# Fitting a minibinder to an SRPBCC family protein

How do you grip a surface where greasy side chains, exposed backbone and charges of both signs lie side by side? That was the problem posed by this site on an SRPBCC family protein from Pseudomonadota. All the structures and outcomes here were computed from models of the interface, and none was measured.

The target: MRKFKRGHAEVRGVVDASAEQVWELLTDWAGLLRWWVKPGEGGRPGPDLASVELEGDPHNVPRTRVVRHVTGSVVDETLLVQNDETRRIYYNMVFRPNPGGAVLRSEFENYLATTTVDTLPDGKTLMTFKAEFDIVESADLDLMRSLIERTWTDAILQGFRRYFANAKTS

The starting binder, 79 residues long: EDELDRAERELQEAIEANGNKPDAALIVRAVYIFFGAPADDDDEDVDEDSPLYKRVRRVIERRFGEEAAERFRQAVGFF

The two are predicted to dock like this:
Amino acid sequence: MRKFKRGHAEVRGVVDASAEQVWELLTDWAGLLRWWVKPGEGGRPGPDLASVELEGDPHNVPRTRVVRHVTGSVVDETLLVQNDETRRIYYNMVFRPNPGGAVLRSEFENYLATTTVDTLPDGKTLMTFKAEFDIVESADLDLMRSLIERTWTDAILQGFRRYFANAKTS
Amino acid sequence: EDELDRAERELQEAIEANGNKPDAALIVRAVYIFFGAPADDDDEDVDEDSPLYKRVRRVIERRFGEEAAERFRQAVGFF
Repeated sequence: MRKFKRGHAEVRGVVDASAEQVWELLTDWAGLLRWWVKPGEGGRPGPDLASVELEGDPHNVPRTRVVRHVTGSVVDETLLVQNDETRRIYYNMVFRPNPGGAVLRSEFENYLATTTVDTLPDGKTLMTFKAEFDIVESADLDLMRSLIERTWTDAILQGFRRYFANAKTS
Repeated sequence: EDELDRAERELQEAIEANGNKPDAALIVRAVYIFFGAPADDDDEDVDEDSPLYKRVRRVIERRFGEEAAERFRQAVGFF
């Protein structure tokens, strides 16, 4: 039996848009490329995305987005829970087997992410990104947390900020 | 300038800017350099066998040892 340890990550940030607007963008599950910040534009420290496609009925819960990287790796991200009253989602992330041998992926399991969207007193939105996951005991937990948190900060939170900043100028 | 030489130069600059410490921040920057290098014709299956990967790993290993190089391998493999 392999020994695992529990990891967690969290990022919070303010977006200058209403919670309703942020929620619509967040829950457009296959629409990730509407806001994603590319690595060449200061996005996450990782490969760029080649495509994001929805699998199955776009209105179902659960529903899966198939995220393909330019490197050929593929991750399935399944929206498991969408609570429109509390503006909270839960989703997982499962990497497909990669013949190129991403050893770290085999050491990383049971990733569960939560994103919440809350209205602030000034009408702006607080986005909170959290995740829990299992990683093999020999793996570098602090590094994995850093990679996850940099992705949320540089590609996702900044993506939402940029999206709504651009919307104001149109 | 050769893509590999540019990546090595950028990594050496990042090492100095990071105070010559093989901490998580440096390893994340190395991952950025590896994945953010200009597209070339060997990008269709970027992995641990690529010349770019080997060059970046070698710089880290020579400067900070095998433990830091293993951290870089793990970080690249996350994606």

The binder's second helix lay against the target's L143 and its loop around P45. Its fourth helix and tail covered the target's L104, F108, M144 and L147.

## 1. R29N and V46Y

On the binder, R29 in helix 2 had no steady partner, and V46, in a loop, rested on the target's T71. With R29N and V46Y, predicted affinity increased over the starting design, and both were kept.

N29 hydrogen-bonded to the target's R150, while Y46 stayed on T71. Removing a positive charge near an arginine may have helped, though the two changes were never separated.

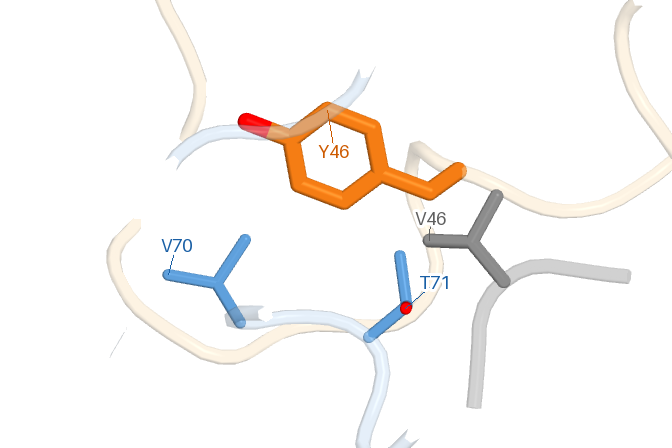
V46Y beside the target's V70 and T71, with the old side chain gray, the new one orange and target residues blue. The close-ups each come from a single predicted structure, whose polar contacts are dashed; the text goes by what most predictions agree on, which may be fewer bonds.

## 2. Y32W

The binder's Y32, also in helix 2, lay against the target's G43 and P45. Introducing Y32W raised the predicted affinity, giving a new best design so far.

W32 kept P45 and reached the target's R150. The larger ring probably spanned the gap from loop to helix better, and tryptophan is a good partner for arginine.

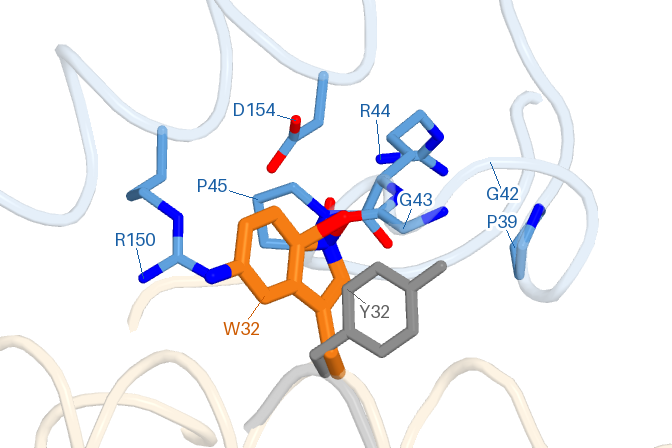
Y32W among target residues including G43, P45, R150 and D154.

## 3. Q12R

Q12, in the binder's first helix, made no lasting contact with the target. The prediction for Q12R was that binding went down.

R12 found no partner either. The binder's W32 slipped off the target's R150, but the contacts do not explain how a distant change would cause that.

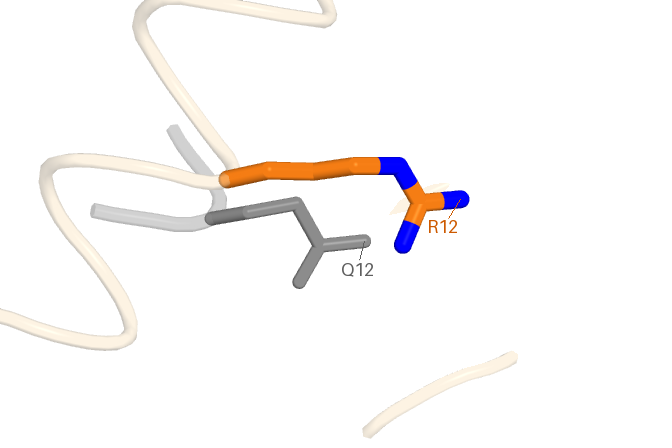
Q12R, with no target residue near enough to draw.

## 4. A24R

The binder's A24, in helix 2, sat against the target's D142. With A24R in place, modelled binding was far weaker than for the best design so far.

R24 touched the target's D142 and L143 without forming a salt bridge. The binder shifted, its V28 leaving the target's S146 and L147 and its N29 losing R150. Arginine was probably too bulky here.

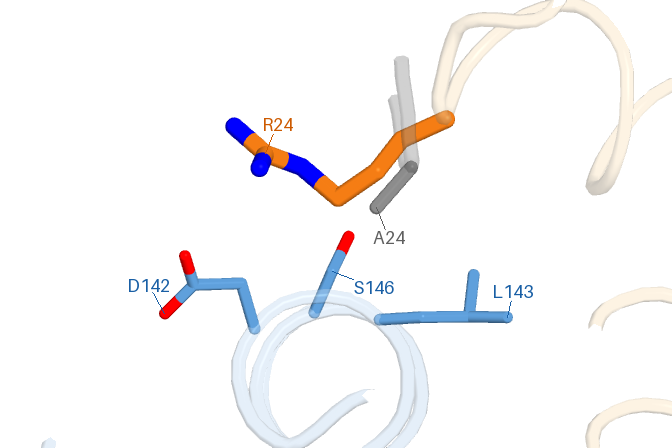
A24R beside the target's D142, L143 and S146.

## 5. F35L and A75L

The binder's F35, in helix 2, covered the target's G46 and P47, while A75, in helix 4, met L143 and L147. With F35L and A75L, predicted affinity decreased sharply.

L35 held only P47, and L75 kept alanine's partners. Lost ring surface or crowding against the target's leucines could each be responsible.

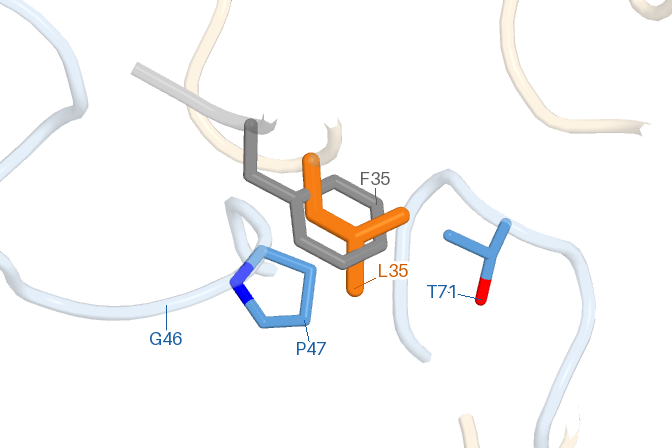
F35L near the target's G46, P47 and T71.

## 6. V28T and N29M

The binder's V28, in helix 2, nestled against the target's S146, L147 and R150, and N29 hydrogen-bonded to R150. Introducing V28T and N29M greatly lowered the computed affinity.

No reliable binding arrangement emerged. Threonine puts a hydroxyl into a packed spot and methionine cannot replace asparagine's hydrogen bond, so either might have loosened the helix.

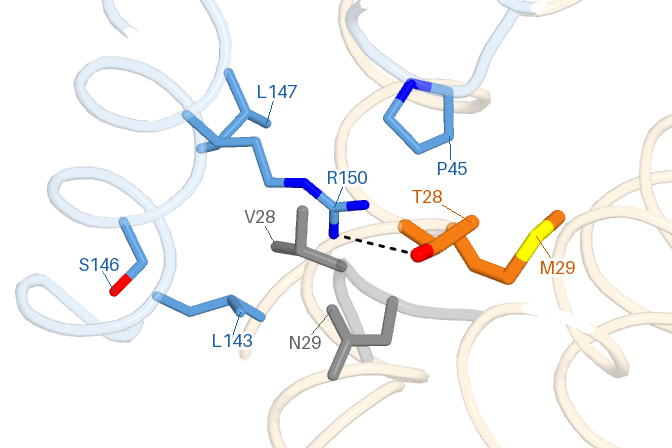
V28T and N29M near the target's S146, L147 and R150.

## 7. V28Y, F35Q, Y46N and A75W

All four binder positions supplied packing: V28 on the target's S146, L147 and R150, F35 on G46 and P47, Y46 on V70 and T71, and A75 on L143 and L147. For this variant, predicted binding was down by a wide margin.

The binder's placement became uncertain. Two small side chains had become rings and two rings had become amides, so crowding and lost packing were both plausible.

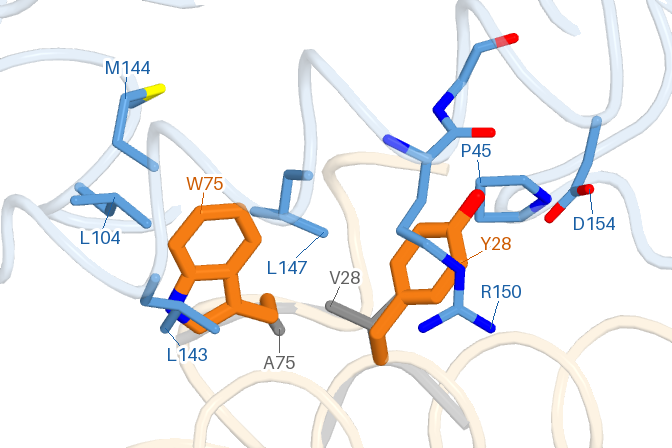
V28Y and A75W, laid onto the earlier design's pose, near the target's L143, L147 and R150.

## 8. V28N, Y46L, R71P and F79Y

Besides V28 and Y46, this variant changed the binder's R71, salt-bridged to the target's D140, and its terminal F79, which lay on G46, P47 and L147 and bonded through its backbone to T71 and S73. With these in place, binding was expected to be much weaker.

The model could not settle on a docked position. Proline would remove the salt bridge and could disturb helix 4, but it was only one suspect among four.

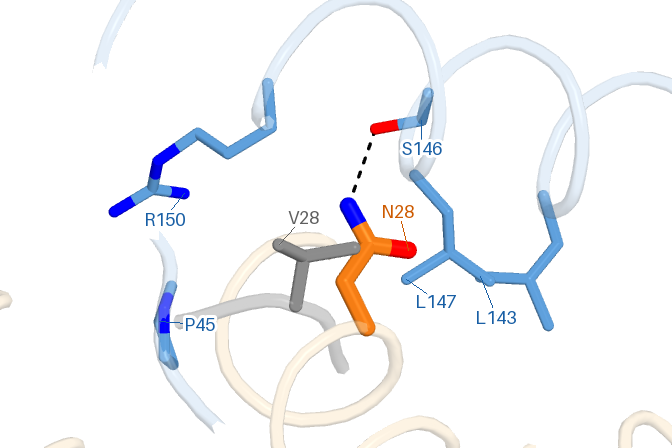
V28N near the target's L143, S146, L147 and R150.

## 9. A24D

Back to the binder's A24, resting on the target's D142. With A24D, predicted affinity decreased steeply against the best design so far.

D24 touched the target's L143 and came close to the like-charged D140. The binder moved, with the same losses at V28 and N29 that arginine had caused. Since both charges fared badly, this spot probably needs something small and neutral.

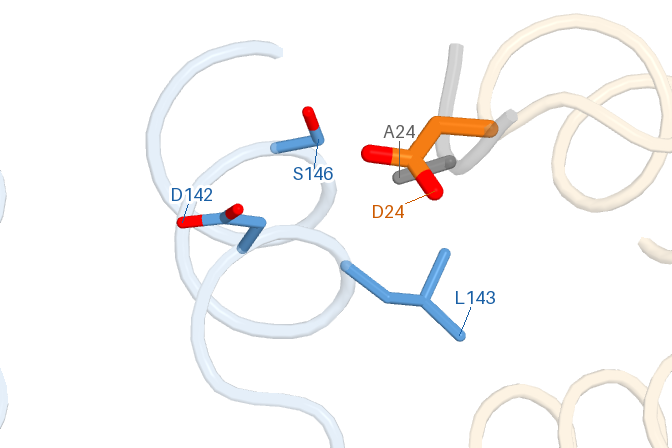
A24D beside the target's D142, L143 and S146.

## 10. R71L and A75L

In the binder's helix 4, R71 paired with the target's D140 and A75 fitted against L143 and L147. Introducing R71L and A75L lowered the predicted affinity drastically.

No convincing complex formed. Leucine cannot make a salt bridge, and every enlargement of position 75 had accompanied a large drop, although neither change was tested alone.

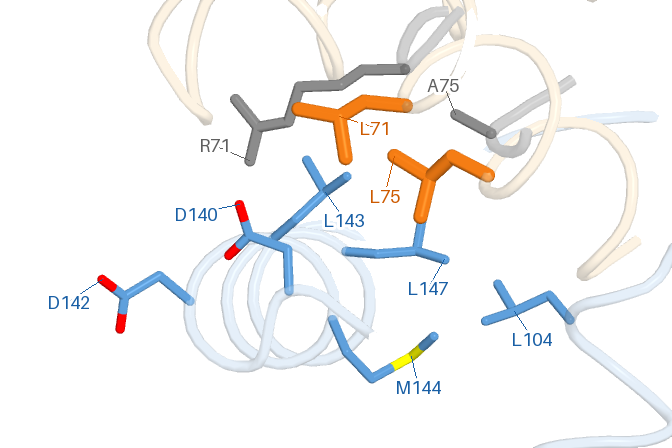
R71L and A75L near the target's D140, L143 and L147.

## 11. W32E, G36D, G77A and F79R

The binder's W32 spanned the target's P45 and R150, and G36 grazed P39 and G40. Its G77 shared a backbone hydrogen bond with the target's A102, and F79 covered G46, P47 and L147. Here the prediction was that binding went far down.

The binder shifted. E32 kept only P45, D36 had no steady partner, and A77 merely brushed the target's R105. R79 made new hydrogen bonds but sat near the target's positive R44. Those bonds probably could not repay the repulsion and the loss of two aromatic side chains.

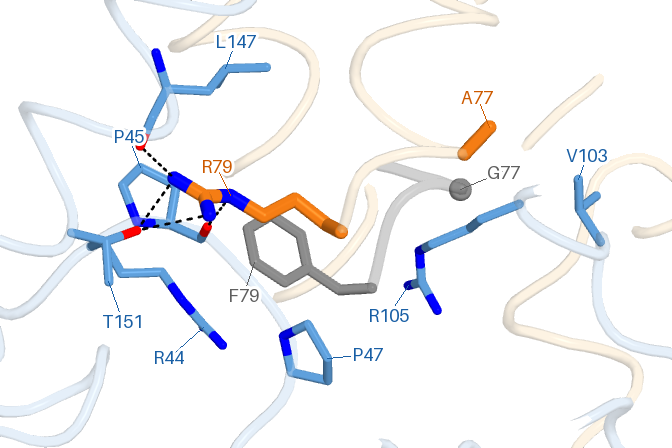
F79R and G77A near the target's R44, P45, R105, L147 and T151.

## 12. F35I

The binder's F35 lay over the target's G46 and P47. With F35I in place, modelled binding was weaker than for the best design so far.

I35 touched the same residues, so the difference presumably lay in the fit. A flat ring may cover glycine and proline better than a branched side chain does.

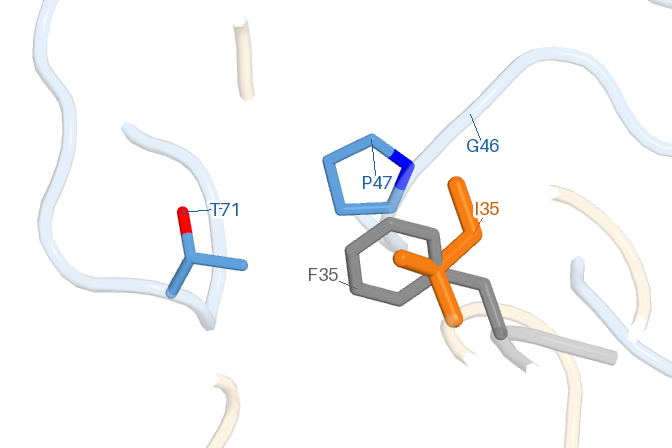
F35I near the target's G46, P47 and T71.

## 13. F35M, Y46T, Q74Y and G77Y

The binder's F35 and Y46 rested on the target's loops at P47 and T71. In helix 4, Q74 and G77 hydrogen-bonded to the backbone of the target's L104 and A102. With all four changed, predicted affinity decreased.

Y74 gained a hydrogen bond to the target's E107, and Y77's backbone bonded to V103. But M35 moved to the target's P45 and T46 lost contact, which may have outweighed the gains.

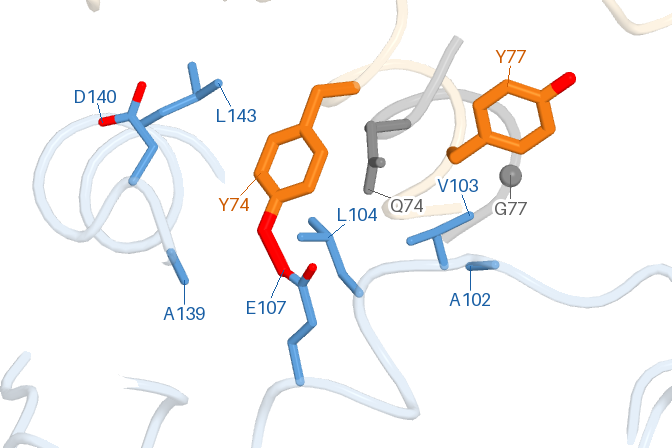
Q74Y and G77Y near the target's A102, V103, L104 and E107.

## 14. A25L and I27T

In the binder's helix 2, A25 skimmed the target's R150 and I27 leaned on L143. Introducing A25L and I27T severely lowered the computed affinity.

The model gave no dependable arrangement. A smaller, polar threonine may have left L143 poorly covered, though this pair alone could not assign the cause.

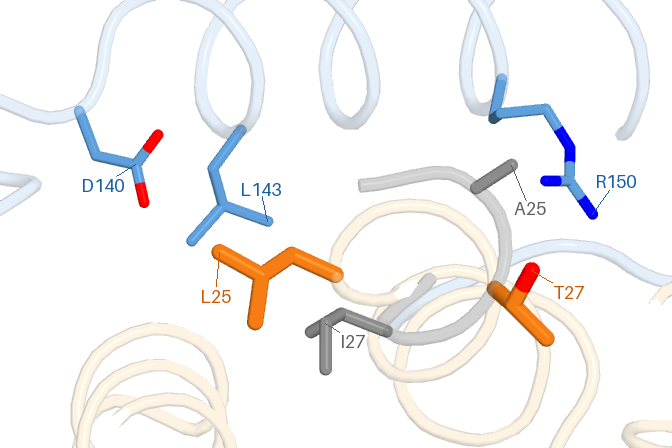
I27T and A25L, laid onto the earlier design's pose, near the target's L143 and R150.

## 15. Q74L

The binder's Q74 hydrogen-bonded to the backbone of the target's L104. For Q74L, predicted binding was essentially flat, and glutamine stayed.

L74 only grazed L104. The lost hydrogen bond apparently contributed little, perhaps because water could supply a similar one.

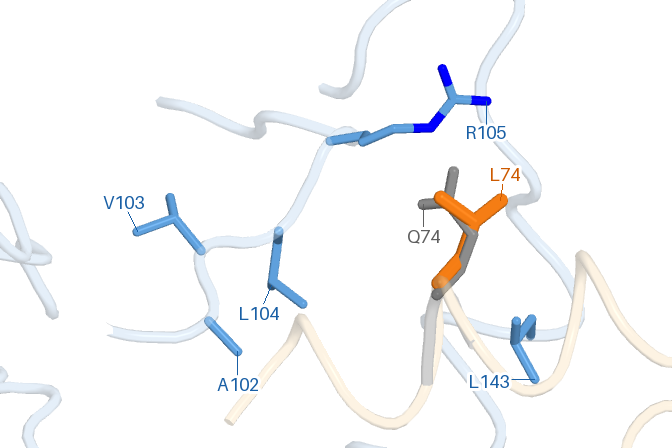
Q74L near the target's V103, L104 and R105.

## 16. A25L and N29D

Both binder positions faced the target's R150, A25 with a light touch and N29 with a hydrogen bond. With A25L and N29D in place, binding was expected to be about the same, and neither was kept.

D29 formed a salt bridge with R150, while L25 brushed the target's S146 and R150. Leucine's being tolerated here points toward I27T as the trouble in variant 14.

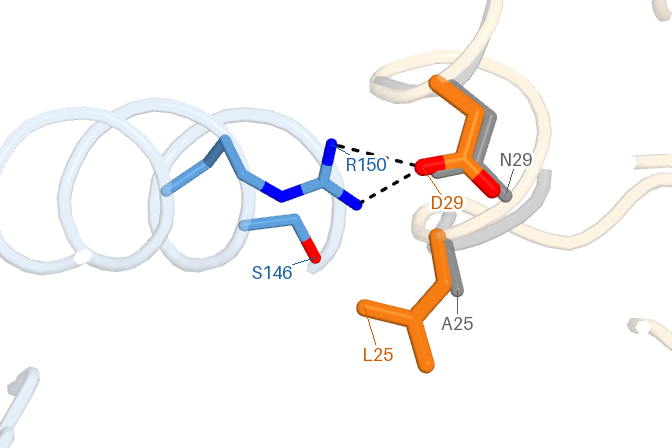
N29D and A25L beside the target's S146 and R150.

## 17. W32S, G36D, E44D and G77A

The binder's W32 bridged the target's P45 and R150, G36 lightly met P39 and G40, and G77 bonded to A102. The binder's loop residue E44 had no steady partner. This variant roughly matched the best design so far in predicted affinity and was not carried forward.

S32 and D36 hydrogen-bonded to the backbone of the target's R44 and G40, respectively. A77 rested on A102, and D44 remained free. Polar bonds to the loop may have compensated for the missing tryptophan.

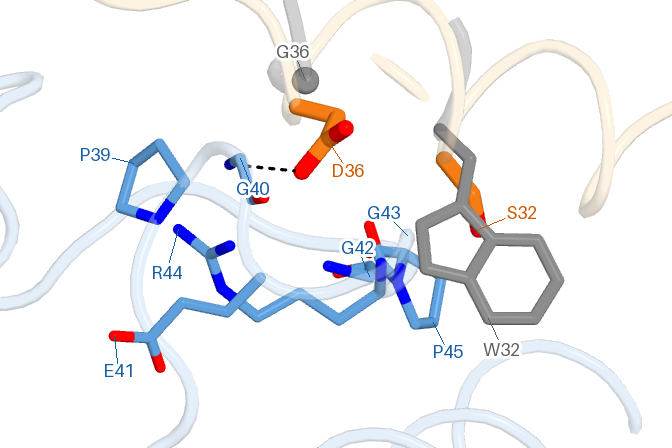
W32S and G36D along the target's loop from P39 to P45.

## 18. A25E, V31A, D40E and I60L

The binder's A25 just reached the target's R150, while V31 in helix 2, D40 in a loop and I60 in helix 3 had no steady target contact. Introducing these changes raised the predicted affinity, and all four were kept.

E25 only brushed the target's S146 and R150, and the other three still made no contact. Elsewhere, the binder's W32 gained the target's P47 and F79 gained H69, while A75 lost L147. Favorable charge near R150 or a subtle repacking is possible, but the contacts single out no cause.

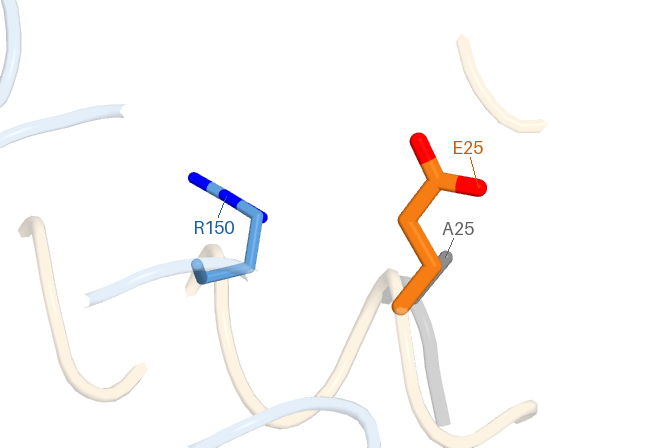
A25E beside the target's R150.

## What this target wants

Variant 18 was the best overall, predicted to bind far better than the start and with a confidently modelled interface. It carried A25E, R29N, V31A, Y32W, D40E, V46Y and I60L.

Its sequence: EDELDRAERELQEAIEANGNKPDAELIVNAAWIFFGAPAEDDDEDYDEDSPLYKRVRRVLERRFGEEAAERFRQAVGFF

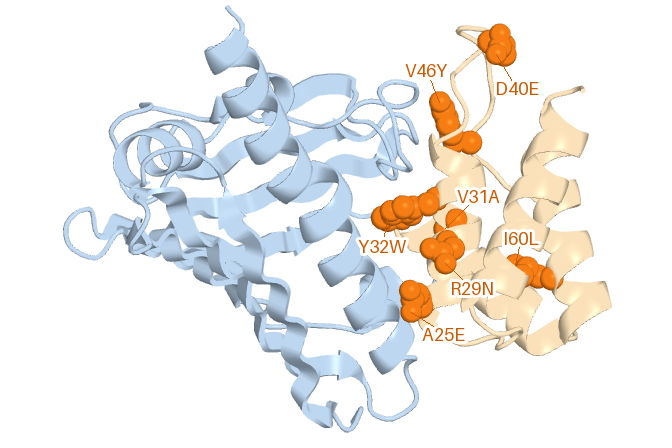
The final complex, target pale blue and binder pale orange, with side chains that differ from the start as orange spheres.

The predictions favor a hydrophobic center. The binder's I27, V28 and small A75 fitted against the target's helix from L143 to R150. Its F78, never varied, sat among the target's F95, L104, F108, M144 and L147, while F79 covered P47, H69 and L147.

Along the target's loops, they favor rings: phenylalanine at binder position 35, tyrosine at 46, and tryptophan at 32, which also reached the target's R150 and hydrogen-bonded to D154. A polar alternative using S32 and D36 did about as well.

At the edges, they favor asparagine or aspartate at binder position 29 for the target's R150, and arginine at 71 for D140. Positions 25 and 74 appeared more forgiving.

The clearest things to avoid are a larger, charged residue at binder position 24 and the loss of the ring at 35. On weaker evidence, from combined changes, the predictions also discourage polar residues at 27 and 28, bulk at 75, losing R71, and a positive charge at 79.